Q: How can a nanobody grip a site where greasy side chains lie beside a loop whose polar backbone needs hydrogen-bond partners? The target is a secretion system C-terminal sorting domain-containing protein from an unclassified Mangrovimonas.

Target sequence: MENNQIDLAKITYSKFSKELKVKASQGTNLKNVSVYNVLGQRILNKTRLNSNETSLIFSRVENQSYVVVIESSEGVFSKIIALNNL

Starting nanobody: QVQLVESGGGLVQAGDSLRLSCAASGLTSDSYVLGWFRQAPGREREFVASIMVRFNVTYGTDSVKGRFAISRDNAKNTMYLQMNSLKPEDTAVYYCAAWPLGGPYLDAGYWGQGTQVTVSS

The two are predicted to dock like this:
């Protein structure tokens, strides 16, 4: 089963800058990006976006998976990412 | 009033499948998480899988990934845990739970009574 948003936004994390970067195709307008842990606690939330890309500071990463929820002009998409602090 | 009722547990052999159901009533919005936990004798209750209802996002822990799948019937307030390729290590009481999305952890949640799953070798 494929998530319908695999190719619609690229998510990367830089340990050096502590930035979670979200970039969609140029025709896609991001509106909200949220990061949840797997139990549904909201870790990060950035709202009222109006660009195809954004970044969020995520400095307290643990060895676990996180759910990134992206609300955009093309719909709501999500992606599970695995991060670590090593 | 939120009520959660599990069903579908039982005694099976290693390699078998089971599907657990959690009938949820009294949830009036999509701002919650539904999840499955399990507790084996002598062990702490552990998280198995979750679904964030508002976003229709599912997650399962590494120990069950590829074998268990959580799903929800959007027309019903029922979630499911499909358990394939069961192992004796999966023997536990399985609980469904519901708790607020984005807010407090499980301490503010609702819990079912549990359903026993026993996997014999």
């Amino acid at each position: 089963m494929e998530n319908n948003q695999i190719d619609l936004a690229k998510i990367t994390y830089s340990k050096f800058s502590k930035e979670l970067k979200v970039k969609a195709s140029q025709g896609t307008n991001l509106k909200n990006v949220s990061v949840y842990n797997v139990l549904g606690q909201r870790i990060l939330n950035k709202t009222r976006l109006n660009s195809n890309e954004t970044s969020l500071i995520f400095s307290r990463v643990e060895n676990q998976s996180y759910v990134v929820v992206i609300e955009s002009s093309e719909g709501v998409f999500s992606k599970i990412i695995a991060l670590n602090n090593l | 009033q939120v009520q959660l009722v599990e069903s579908g547990g039982g005694l099976v052999q290693a390699g078998d499948s089971l599907r657990l159901s959690c009938a949820a009533s009294g949830l009036t919005s999509d701002s919650y998480v539904l999840g499955w936990f399990r507790q084996a004798p002598g062990r702490e209750r552990e998280f198995v899988a979750s679904i964030m209802v508002r976003f229709n996002v599912t997650y399962g822990t590494d120990s069950v990934k590829g074998r268990f799948a959580i799903s929800r019937d959007n027309a019903k307030n029922t979630m499911y845990l499909q358990m394939n390729s069961l192992k004796p290590e999966d023997t536990a009481v399985y609980y469904c739970a519901a708790w607020p999305l984005g807010g407090p952890y499980l301490d503010a949640g609702y819990w079912g009574q549990g359903t026993q799953v026993t996997v014999s070798s």

A: It has to suit both the target's strand residues, including Y36, V67 and V69, and its loop from N37 to R42. Numbering is sequential along each chain. Every structure and binding effect here is predicted, not measured.

Q: Binder W99 packs against target L39 and hydrogen-bonds to its backbone, while G102 pairs backbones with target G40. What do W99Y and G102T do?

A: Predicted affinity falls. Y99 keeps both interactions, but T102 loses the hydrogen bond. Branched threonine may resist a backbone shape that glycine allows.

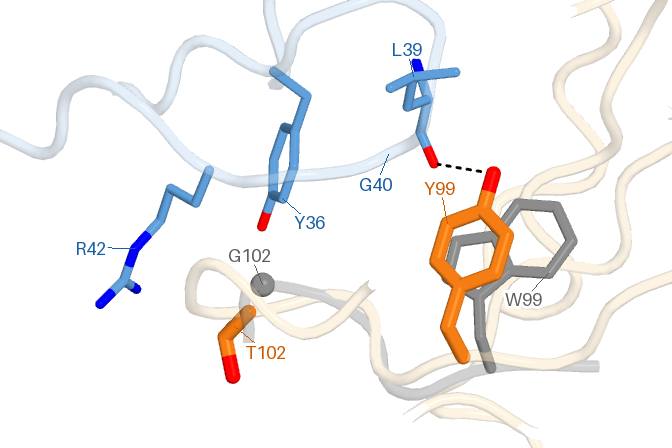
W99Y and G102T near target L39 and G40, with old side chains gray, new ones orange and target residues blue. Only one of the repeated predictions is pictured each time, with dashes for its possible hydrogen bonds; the text goes by what most predictions agree on, which may be fewer bonds.

Q: What about F55M with L101S? F55 contacts target Y36 and V69, and L101 contacts Y36 and G40.

A: This mutant scores far below the start, with no reliable pose. Both substitutions plausibly remove hydrophobic cover from target Y36.

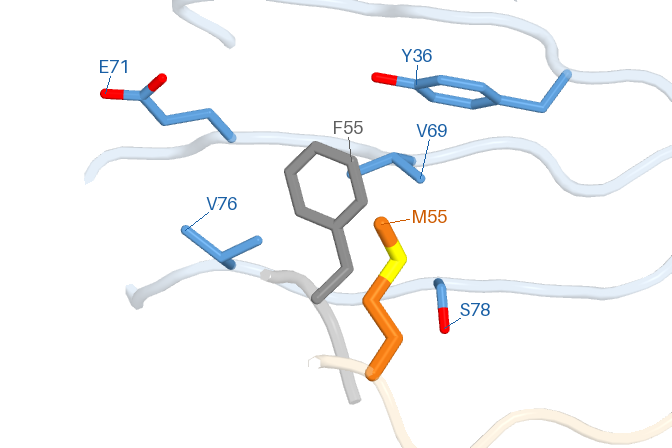
F55M near target Y36 and V69.

Q: Y59 rests on target V38 and S65. Suppose Y59S accompanies G102W, at the glycine bonded to target G40?

A: Predicted binding is greatly reduced, and the binder's placement is uncertain. Serine may leave a gap while tryptophan crowds the target loop.

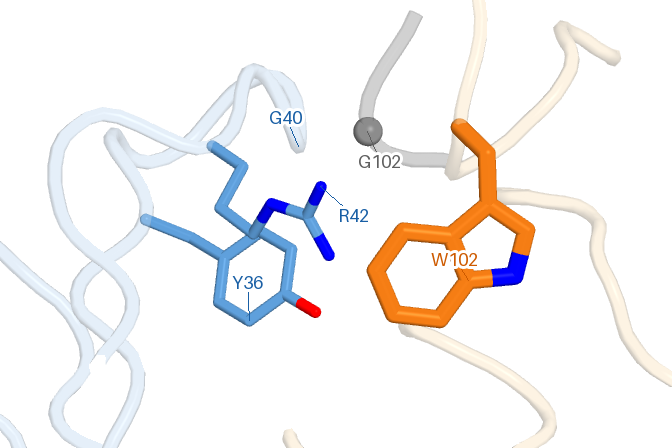
G102W laid onto the earlier design's pose, near target Y36, G40 and R42.

Q: And Y59S with V33S, where the valine only grazes target L39 and G40?

A: That pair is computed to be strongly unfavorable. No dependable pose emerges, so lost nonpolar surface is only a possible explanation.

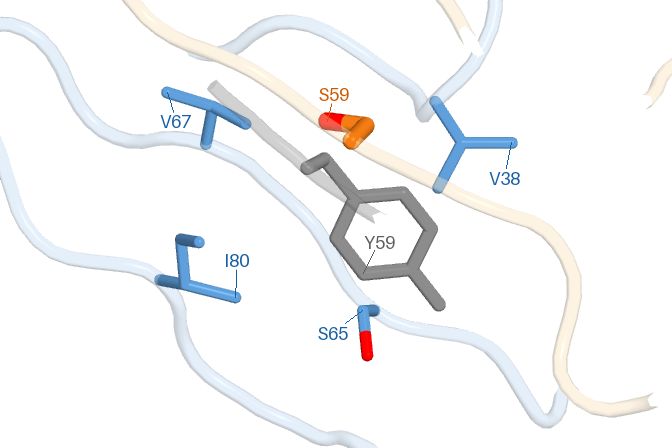
Y59S near target V38 and S65.

Q: S50 hydrogen-bonds to the backbone of target V38, which Y59 also touches. How do S50N and Y59I fare?

A: Predicted binding is essentially unchanged, so the start remains the current lead. N50 keeps the bond, and I59 holds target V38 while losing S65. Each apparently preserves enough of the original chemistry.

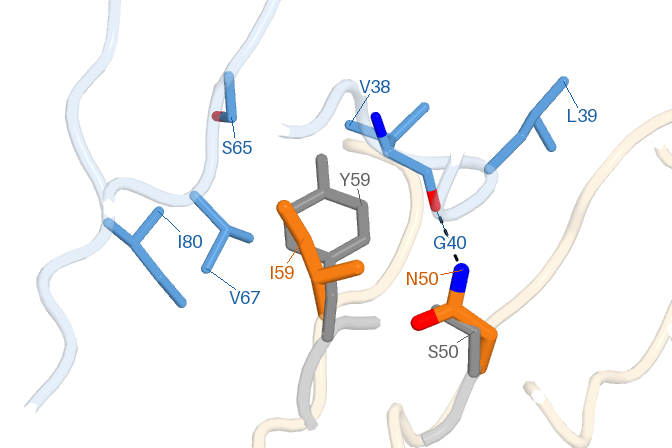
S50N and Y59I near target V38, L39 and S65.

Q: What if Y59F changes the ring on target V38 and S65, and W99R replaces the one on L39?

A: The mutant is predicted to bind more weakly. F59 adds target V67 and I80 to its contacts, but R99 loses the hydrogen bond and hardly reaches L39. A charge beside that leucine may be costly.

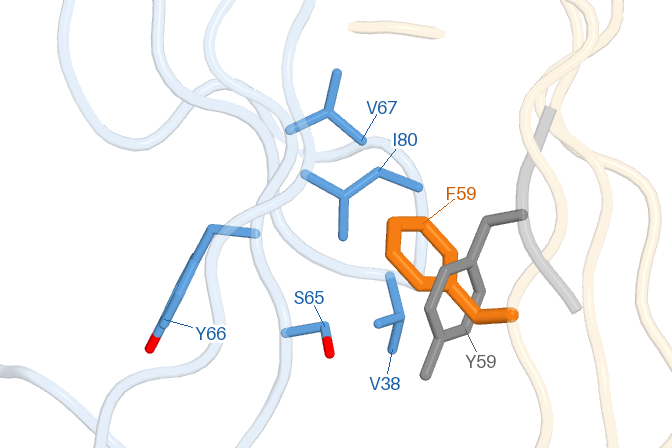
Y59F near target V38, S65, V67 and I80.

Q: W99 and Y105 both lie against target L39. What comes of W99G with Y105F?

A: Predicted affinity rises, and both substitutions enter the current lead. F105 still meets target L39, while G99 makes no lasting contact. These contacts don't explain the gain; less bulk might let the binder's CDR3 loop settle, or phenylalanine might suit the leucine better.

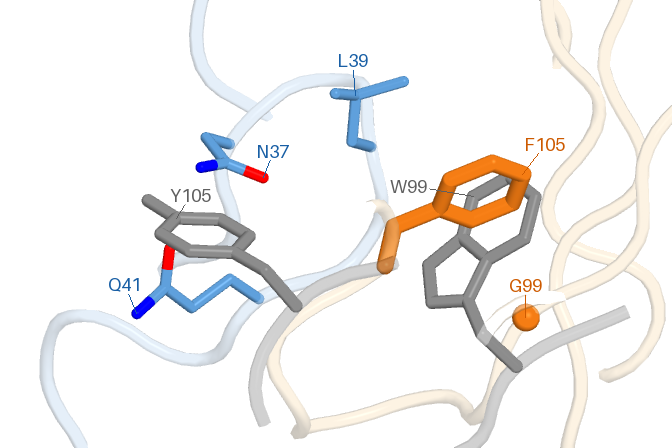
W99G and Y105F near target N37, L39 and Q41.

Q: In this lead, V33 touches target L39 and L101 touches target Y36. What about V33T and L101Y?

A: They score far below it, without a trustworthy pose. Threonine brings a hydroxyl to a greasy contact, and tyrosine may be too large for leucine's place.

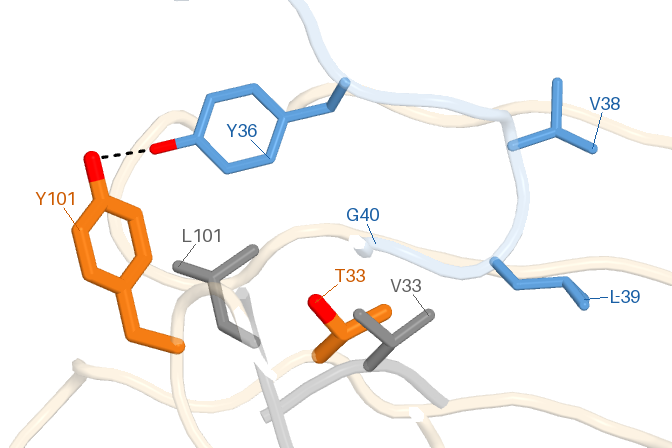
V33T and L101Y near target Y36 and L39.

Q: R54 has no stable target contact, while Y59 now meets target V38, S65 and I80. How do R54L and Y59T compare?

A: Predicted affinity falls sharply. L54 stays out of contact, T59 retains only target V38, and binder G102 loses a backbone bond to target R42. Shortening residue 59 is the likelier cause, though it is not isolated.

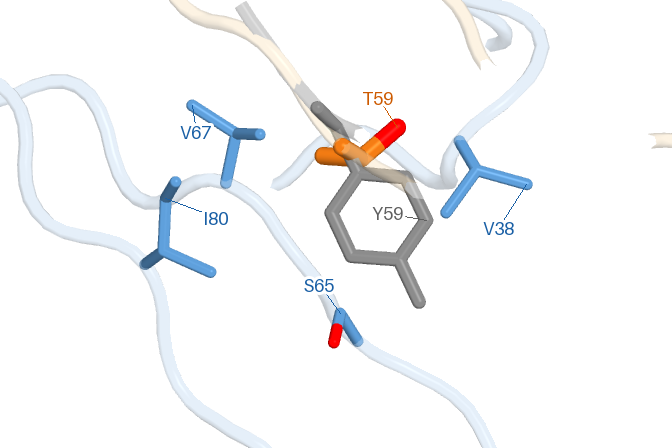
Y59T near target V38, S65 and I80.

Q: Take V33I, at the contact with target L39, and S50D, at the bond to target V38. What happens?

A: Predicted binding is reduced. I33 keeps its contact, but D50 loses the bond and binder F47 comes off target V38. Unlike serine or asparagine, charged aspartate has no side-chain hydrogen to donate, which may matter here.

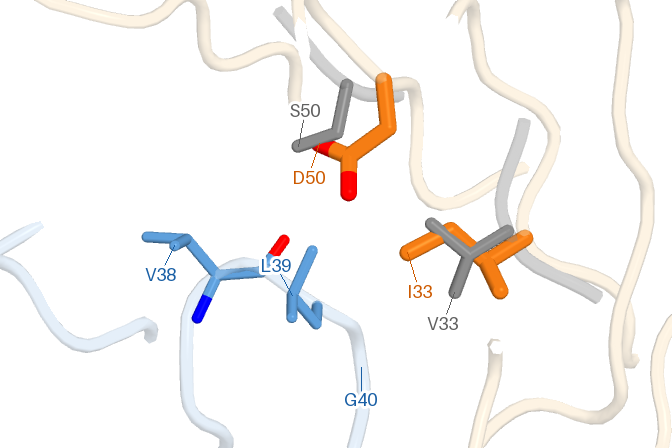
V33I and S50D near target V38, L39 and G40.

Q: And S50M at that same bond, with F55V? F55 covers target Y36 and V69 and has a backbone hydrogen bond to target N3.

A: The combination is computed to be unfavorable. M50 touches target V38 without bonding, and V55 keeps only V69. Losing either the donor or the broad ring could account for it.

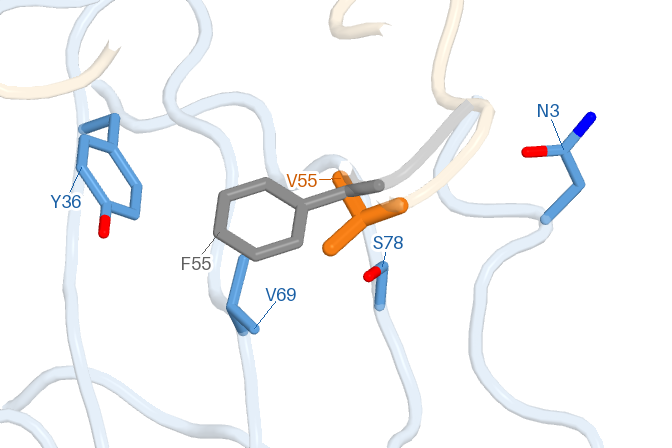
F55V near target N3, Y36 and V69.

Q: M52 sits against target Y36, V38 and V67. What if M52I comes with F55Y, at the ring on Y36 and V69?

A: This mutant is predicted to bind more tightly and becomes the current lead. I52 keeps only target V67. Y55 holds Y36 and V69 and adds V76, although the bonds to target N3 and R42 disappear. Wider ring coverage or a less flexible residue 52 may compensate.

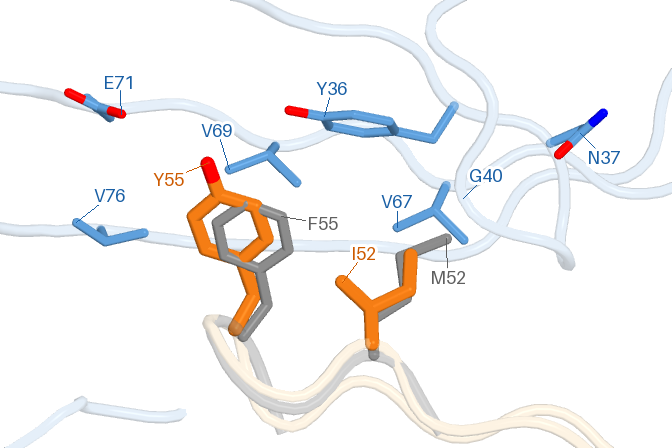
M52I and F55Y near target Y36, V67, V69 and V76.

Q: Neither A108 nor G109 consistently touches the target. What do A108G and G109A do?

A: Predicted binding is improved, and both are carried forward. They remain out of contact, but binder G102 regains its backbone bond to target R42. Moving the glycine may adjust how CDR3 bends.

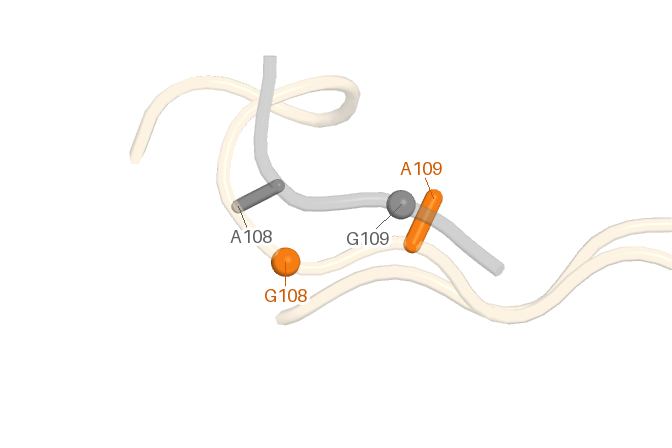
A108G and G109A, with no target residue close enough to draw.

Q: Y59 lies on target V38 and S65, and G103 brushes target G40 and Q41. What about Y59I with G103S?

A: The pair scores below the current lead. I59 trades target S65 for V67, while S103 remains peripheral. Since Y59I is tolerated alongside S50N, lost glycine flexibility may contribute, though the backgrounds differ.

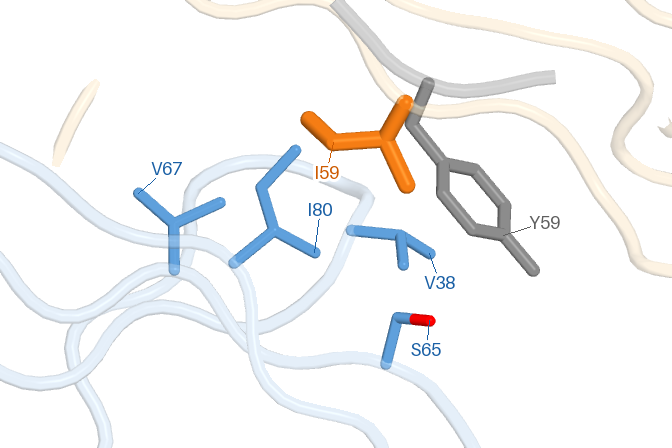
Y59I near target V38, S65 and V67.

Q: Suppose V33E changes the contact with target L39, and Y59T the one with V38 and S65?

A: Predicted affinity falls steeply, and the pose changes. E33 hydrogen-bonds to target S14 and the backbones of K15 and F16, while T59 makes only glancing contacts. The original hydrophobic patch probably accommodates a charge poorly, and new bonds elsewhere need not signal improvement.

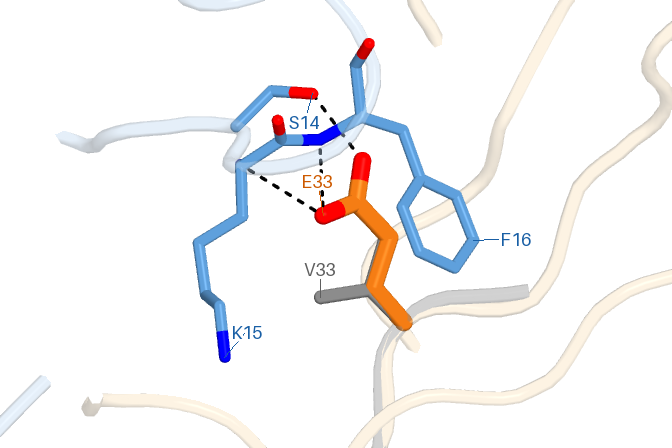
V33E near target S14, K15 and F16, with the old binder laid onto the new pose.

Q: What of Y59S, again at target V38 and S65, with G103N at the edge of target G40 and Q41?

A: This mutant is predicted to bind much more weakly. S59 keeps only target V38, and N103 skims G40. Binder V33 shifts from target L39 to G40, and I52 leaves target V67, suggesting that the disturbance spreads across the interface.

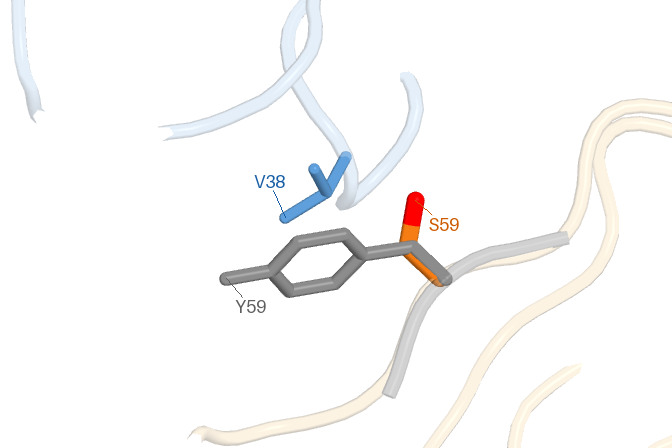
Y59S near target V38, with the old binder laid onto the new pose.

Q: And Y59T with L101M, replacing that same tyrosine and the leucine on target Y36 and G40?

A: Together they are computed to be highly unfavorable, and no pose is reliable. That fits the other mutants with a small polar residue 59, leaving methionine's share unclear.

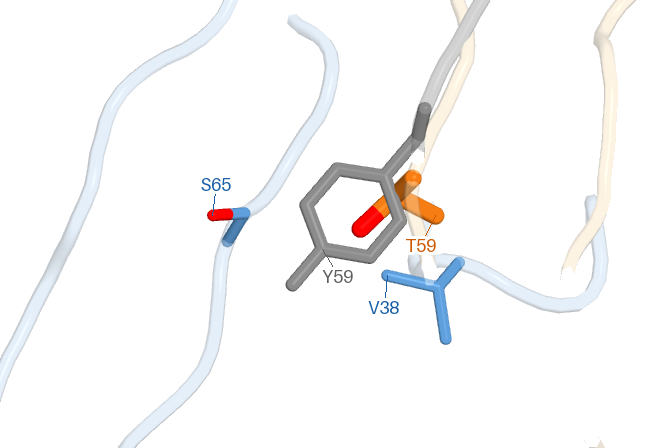
Y59T near target V38 and S65.

Q: Which design comes out best overall?

A: The one carrying M52I, F55Y, W99G, Y105F, A108G and G109A. It scores far above the start, with a confidently predicted interface.

Final nanobody: QVQLVESGGGLVQAGDSLRLSCAASGLTSDSYVLGWFRQAPGREREFVASIIVRYNVTYGTDSVKGRFAISRDNAKNTMYLQMNSLKPEDTAVYYCAAGPLGGPFLDGAYWGQGTQVTVSS

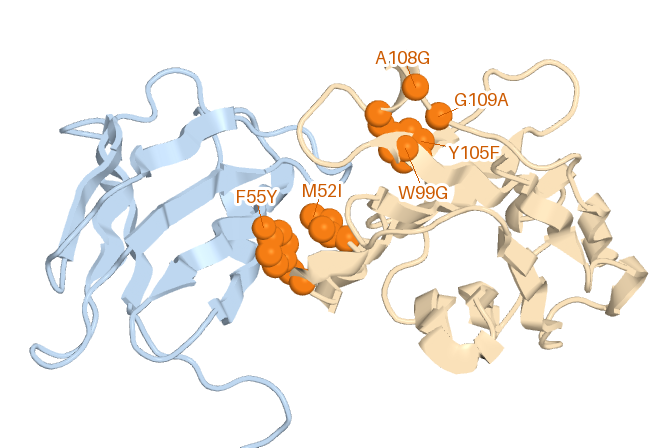
The final complex, with the target pale blue, the binder pale orange and side chains that differ from the start as orange spheres.

Q: So what does this target want from a binder?

A: The predictions favor hydrophobic packing around a few hydrogen bonds to the target's backbone. Binder V33, F47 and F105 surround target L39. Aliphatic I52 and V57 cover target V67, an aromatic ring at binder position 55 spans target Y36 and V69, and binder L101 also meets Y36. Binder position 59 prefers a sizeable side chain, such as tyrosine, against target V38.

For the target's backbone, they favor a small donor at binder position 50 to reach V38, and glycine at 102 to pair with G40 and R42. Binder glycines at 99, 103 and 108 may help shape CDR3.

They disfavor serine or threonine at binder position 59, polar residues at 33, losing the ring at 55, and replacing L101 or G102. Because every substitution comes paired with another, each single-position preference remains an inference.